Mutations in a minibinder against a Nocardiopsaceae MmcQ/YjbR family DNA-binding protein

The target was an MmcQ/YjbR family DNA-binding protein from Nocardiopsaceae.

Target sequence: MPIPPDVRERARGFLPAGAEIRYIFPASWNESQFFVFAVTEATVTVLVNRLWSRTRPKGVWHVFPRGVRIGPVDTHLIPTFHLGGRTFEVDDEYVSVINACDAELQGAASLPPDPLPDL

Starting binder sequence: VLRYRLDDADEALYQRLRRVAARLVGNGVRYRMELRGRSIYVVIDEARSDERAAKQLMNFLEYFGFRRIN

Predicted complex (target, then binder):
């Protein structure tokens, strides 16, 4: 499910002017501390939210270069990933977003598969 | 088979999504992605795909706003 436009706009306020958000997803350390990850062409910006809020960023926790790998996501129990010395929890629906972010880091030499003729 | 559509797309978005999807699922999913006019269509043969990889592709499509049309 896409992130609501108002959450995207709040996150944009913490990014450089003109930055285009390519991916955005929420994560948490625990039941009360939530984050919004905003991925642009240049950076992975991790925003810390107001306490108990999943939707209201209050500041920048860390900025990583875009080349940083966000996963792998451990999906044995609640999905988790490790970044910046911390373990984050993420809802199952956003695991594919994290995997897509990391997939974009792969070299440009990969070619898309041909269309399957019987579909 | 599952069928998905995304409206208000263009060639640049299609090429980006095609490339990312291919790397995301590799050979684990039997699917086709096409741009027809301003719409991207995806057909997934879930019966001939790895279940986990197909779920991952489906979540990716829904995240970008694709709607299931069947």
């Amino acid at each position: 499910m896409p992130i609501p436009p108002d959450v995207r706009e709040r996150a944009r306020g913490f990014l450089p002017a003109g930055a285009e958000i390519r991916y955005i997803f929420p994560a948490s350390w625990n039941e009360s501390q939530f984050f919004v990850f905003a991925v642009t062409e240049a950076t992975v910006t991790v925003l810390v939210n107001r306490l108990w809020s999943r939707t209201r960023p209050k500041g920048v926790w860390h900025v990583f270069p875009r080349g940083v790998r966000i996963g792998p996501v451990d999906t044995h129990l609640i999905p988790t990933f490790h970044l910046g010395g911390r373990t984050f929890e993420v809802d199952d629906e956003y695991v594919s977003v994290i995997n897509a972010c990391d997939a974009e880091l792969q070299g440009a030499a990969s070619l898309p598969p041909d269309p399957l003729p019987d579909l | 088979v599952l069928r998905y559509r995304l409206d208000d797309a263009d060639e640049a978005l299609y090429q980006r999504l095609r490339r990312v999807a291919a790397r995301l699922v590799g050979n684990g999913v039997r699917y086709r992605m096409e741009l027809r006019g301003r719409s991207i269509y995806v057909v997934i043969d879930e019966a001939r795909s790895d279940e986990r990889a197909a779920k991952q592709l489906m979540n990716f499509l829904e995240y970008f706003g694709f709607r299931r049309i069947n």

All structures and outcomes were computed rather than measured, with each effect judged by comparing predicted interfaces.

Trial 1 combined R18K in the binder's first helix with Y63H in its second, and ranked about the same as the start. Lys18 formed a salt bridge with target Asp114. His63 kept the tyrosine's contact with target Val97 but lost its hydrogen bond to the backbone of target Ile24. These changes may have offset each other, and the start remained the running best.

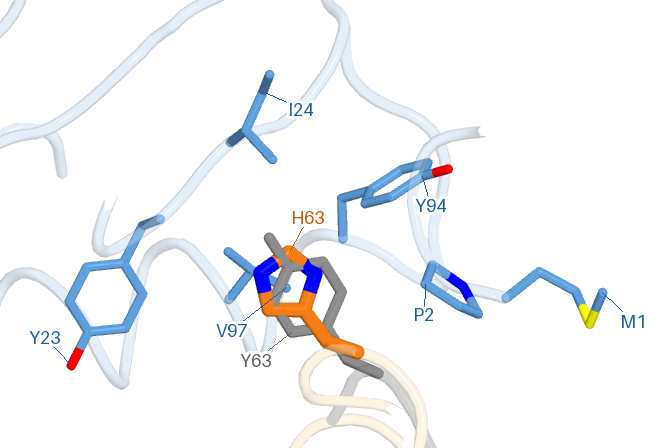
Y63H is shown near target Ile24, Tyr94 and Val97, with the old side chain gray, the new one orange and target residues blue. The close-ups each come from a single predicted structure, whose polar contacts are dashed; a bond that most other predictions lack is treated as absent in the text.

Trial 2, A22W in the first helix and R32W in the second strand, ranked worse and was discarded. Ala22 had rested against target Pro112, and Arg32 had hydrogen-bonded to the backbone of target Leu119. The variant could not be placed reliably, so crowding by the tryptophans is only a possible explanation.

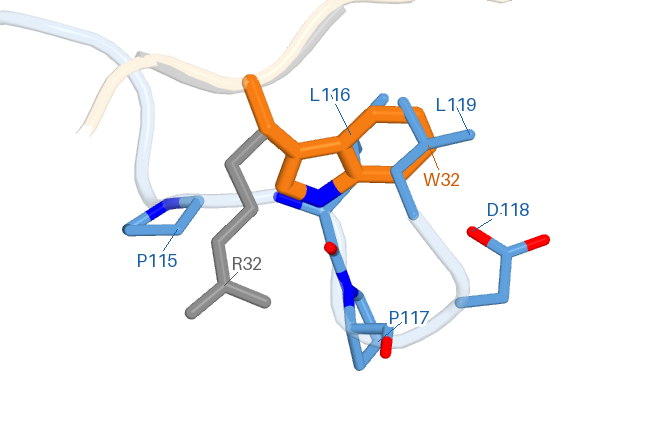
R32W is overlaid on the earlier pose beside target Pro115 and Leu119.

Trial 3 paired Y63W with the loop mutation G65Q, gave a predicted loss and was not kept. Tyr63 had lain against target Tyr94 and Val97, while Gly65 only grazed target Pro2. The new binding geometry was uncertain; a larger ring or a less flexible loop could have been responsible.

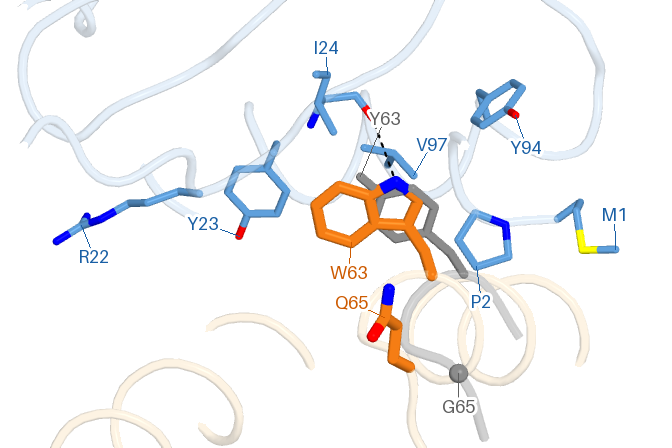
Y63W and G65Q are shown with target Pro2, Ile24, Tyr94 and Val97.

Trial 4 introduced V20T and R23V in the first helix and ranked better, becoming the running best. Thr20 preserved the packing against target Ala100 and Glu104 and added a hydrogen bond to Glu104. Val23 stayed against target Ala103 but gave up the arginine's hydrogen bonds to the target backbone. Adding a hydroxyl to a valine-like shape may have helped, although neither mutation was tested alone.

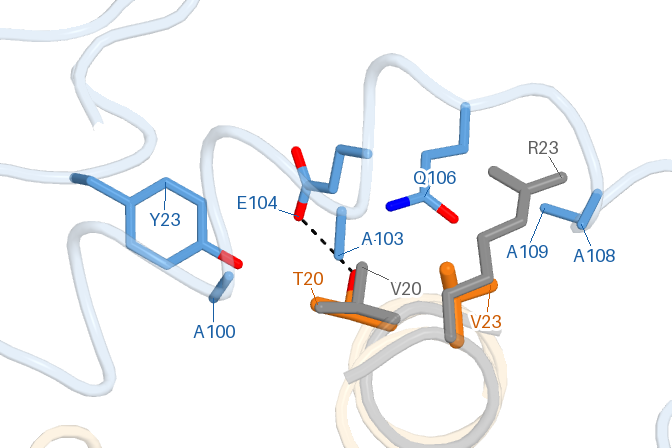
V20T and R23V are shown with target Ala100, Ala103 and Glu104.

Trial 5, L24D in the first helix and Y31L in the second strand, produced a large predicted loss and was rejected. Leu24 had covered target Asn99 and Ala100, whereas Tyr31 hardly reached the target. No dependable arrangement emerged, but putting a charge in the leucine's packed position was plausibly costly.

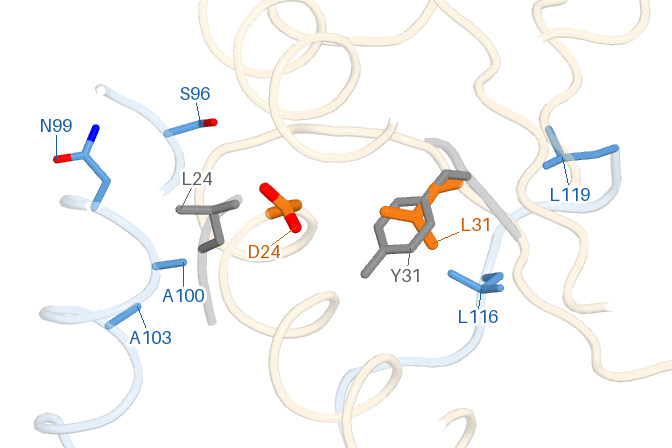
L24D and Y31L are overlaid on the earlier pose near target Asn99, Ala100 and Leu119.

Trial 6 made N59G and Y63H in the second helix and was predicted to stabilize the complex, so both were carried forward. His63 fitted against target Tyr23, Ile24 and Val97, and its backbone hydrogen-bond partner was target Arg22 instead of Ile24. Gly59 shed only marginal contacts, and binder Arg16 gained salt bridges with target Glu20 and Glu104. Since Y63H had brought no net gain in trial 1, the benefit may have depended on the glycine or on other differences between the designs.

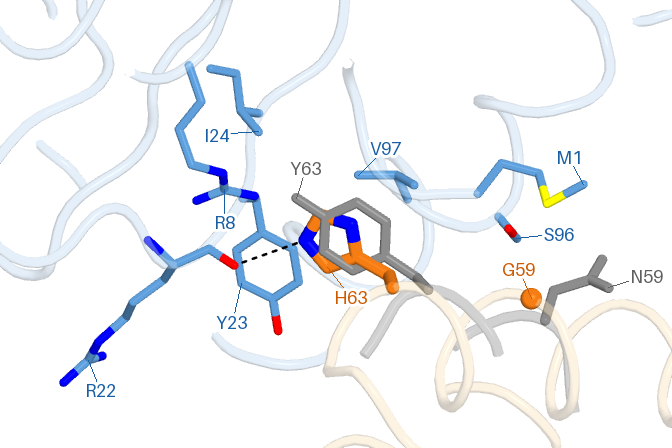
Y63H and N59G are shown with target Arg22, Tyr23, Ile24, Ser96 and Val97.

Trial 7, L24V with G59K, ranked far worse and was dropped. The prediction settled on no clear binding mode. Valine may have been too short to replace leucine against target Asn99 and Ala100, or lysine too large beside target Ser96.

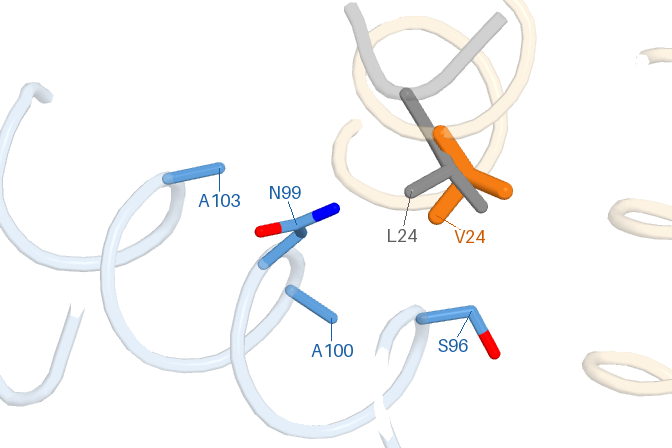
L24V is shown with target Asn99 and Ala100.

Trial 8 placed R19N and L24T in the first helix and was predicted to destabilize the complex greatly; neither was kept. Arg19 had reached target Gly107 and Leu111. Shortening both side chains could have removed packing along the helix, though the modelled complex was too uncertain to show this.

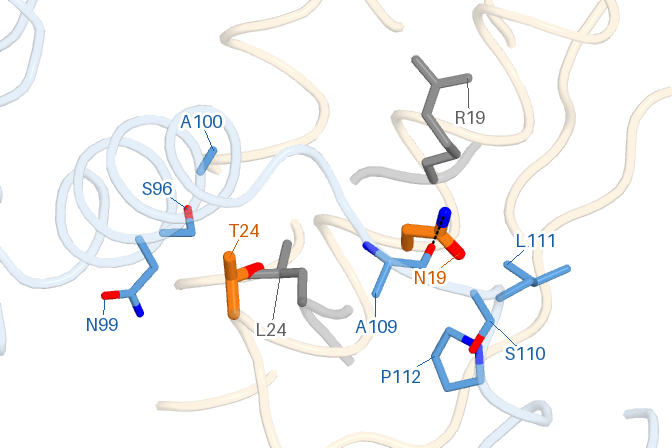
L24T and R19N are shown with target Asn99, Ala100 and Leu111.

Trial 9, Q15E in the first helix and R52Y in the second, gave a predicted gain and became the running best. Neither original residue had a stable target contact, nor did Glu15, and Tyr52 merely brushed target Val95 and Asn99. The contacts did not explain the gain.

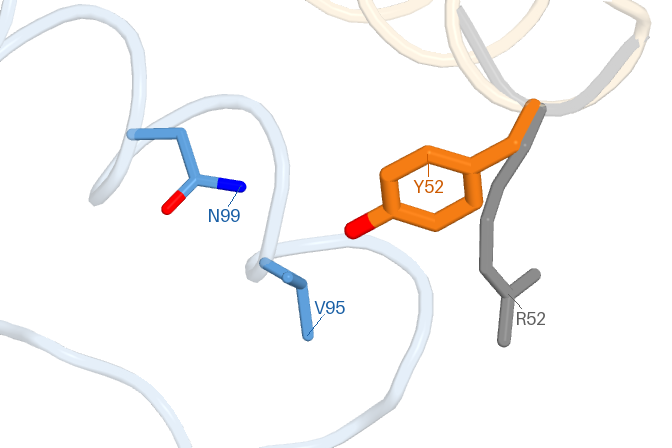
R52Y is shown near target Val95 and Asn99, with the old binder overlaid on the new pose.

Trial 10 combined Y31S with F64N in the second helix, ranked far worse and was set aside. Ser31 made no lasting contact, and Asn64 lost most of the phenylalanine's packing against target Tyr23. The binder shifted, and its His63 lost the hydrogen bond to target Arg22. A polar amide may have suited the target ring poorly, or removing Tyr31 may have disturbed the binder's fold.

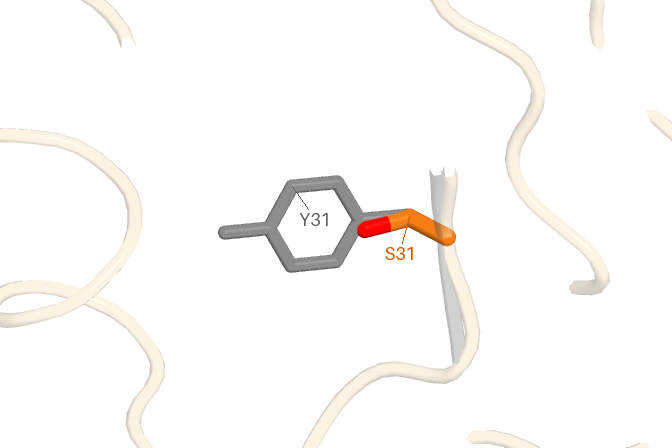
Y31S is shown with the old binder overlaid on the new pose and no target residue close enough to draw.

Trial 11, E34V in the second strand and F60Y in the second helix, brought a large predicted loss and was discarded. Glu34 had no regular partner on the target, while Phe60 had pressed against target Ala100. That nonpolar spot may not have accommodated a hydroxyl, but there was no trustworthy placement to confirm it.

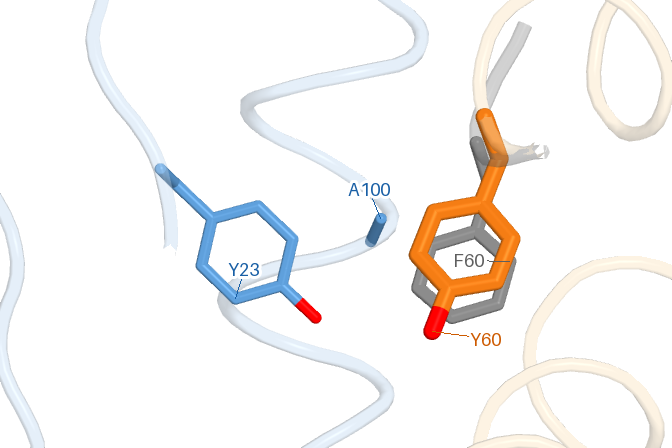
F60Y is shown with target Tyr23 and Ala100.

Trial 12 introduced Q56M and F64V in the second helix and ranked better, so both were retained. Met56 exchanged the glutamine's hydrogen bond to target Asn99 for packing against target Val95. Val64 scarcely met target Tyr23, but the binder shifted so that its Phe60 reached that ring and its His63 bonded to the backbone of target Ile24. An aromatic residue at binder position 64 was thus dispensable here, perhaps because new nonpolar contacts compensated.

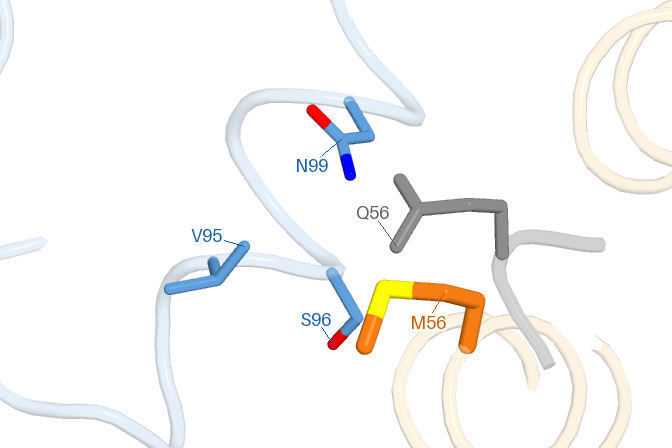
Q56M is shown with target Val95, Ser96 and Asn99.

Trial 13, T20F with V64L, was predicted to destabilize the complex severely and was rejected. Thr20 had nestled against target Ala100, Ala103 and Glu104, where a phenyl ring may not have fitted. The variant's position was unresolved, and a contribution from Leu64 could not be excluded.

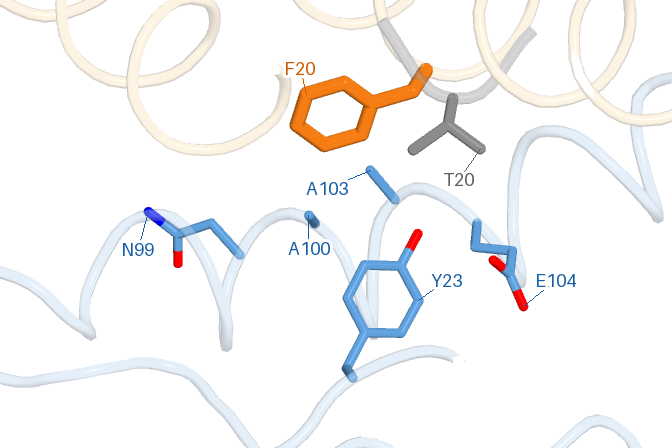
T20F is overlaid on the earlier pose beside target Ala100, Ala103 and Glu104.

Trial 14 made R16L and L24F in the first helix and ranked far worse, leaving the running best unchanged. No reliable complex was modelled. Leu16 could not reproduce the arginine's salt bridge with target Glu104, and Phe24 may have been too bulky beside target Asn99.

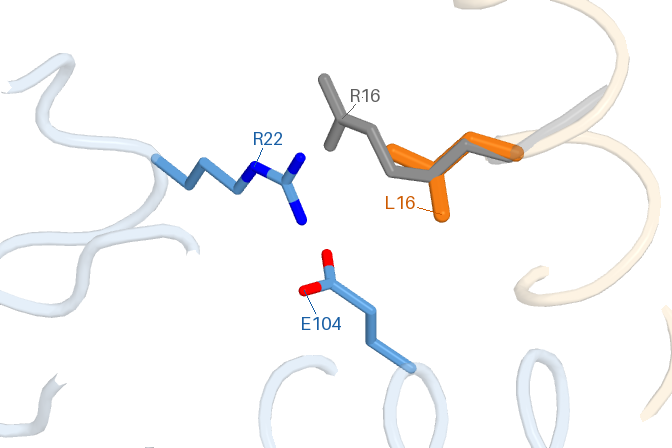
R16L is overlaid on the earlier pose beside target Arg22 and Glu104.

Trial 15, R16V with L24S, gave a large predicted loss and was dropped. It again removed the charge facing target Glu104 and left the binding mode uncertain. A small residue at binder position 24 failed as a large one had, consistent with a need for leucine's shape, for Arg16, or for both.

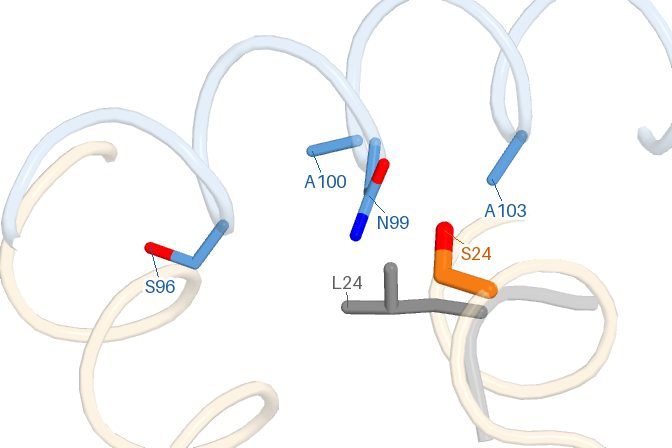
L24S is overlaid on the earlier pose beside target Asn99 and Ala100.

Trial 16 paired R18Y with G59S, ranked far worse and was not kept. Tyr18 met target Pro113, where the arginine had no consistent contact, and Ser59 hydrogen-bonded to target Ser96. Binder Met56 moved from target Val95 to Asn99. Losing that hydrophobic contact may have mattered, but the contacts did not readily explain so large a loss.

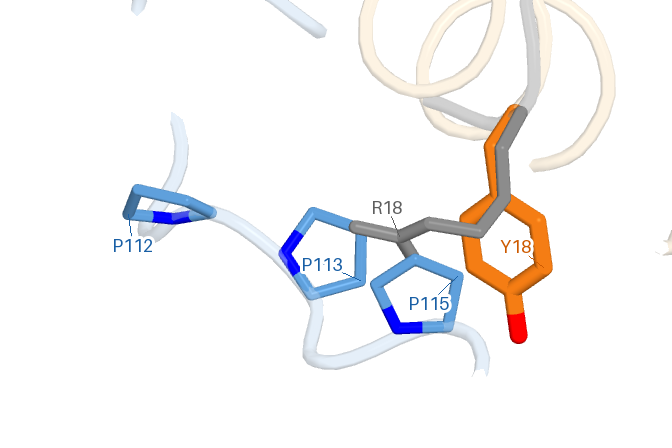
R18Y is shown with target Pro112, Pro113 and Pro115.

The best design overall came from trial 12 and carried Q15E, V20T, R23V, R52Y, Q56M, N59G, Y63H and F64V. It ranked far better than the start, and its interface was predicted with confidence.

Final binder sequence: VLRYRLDDADEALYERLRRTAAVLVGNGVRYRMELRGRSIYVVIDEARSDEYAAKMLMGFLEHVGFRRIN

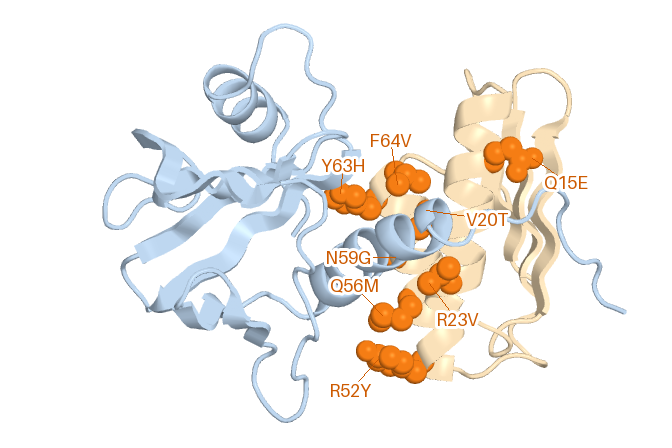
The final complex is shown with the target pale blue, the binder pale orange and side chains that differ from the start as orange spheres.

The predictions favor a binder whose two helices cover the target helix from Val95 to Gly107 and the target strand from Arg22 to Ile24. On the binder's first helix, they favor a positive Arg16 opposite target Glu104, a long Arg19 reaching target Leu111, compact Thr20 and Val23 around target Ala103, and Leu24 against target Asn99. On the second, they favor nonpolar Met56 against target Val95, glycine at position 59, Phe60 against target Tyr23 and Ala100, and His63 hydrogen-bonded to the target strand's backbone.

The predictions disfavor designs that replace binder Leu24 or Arg16, put large rings at binder positions 20, 22 or 32 or tryptophan at 63, or add polarity at 60 or 64. Because mutations were always made in pairs, each single-position preference remains an inference.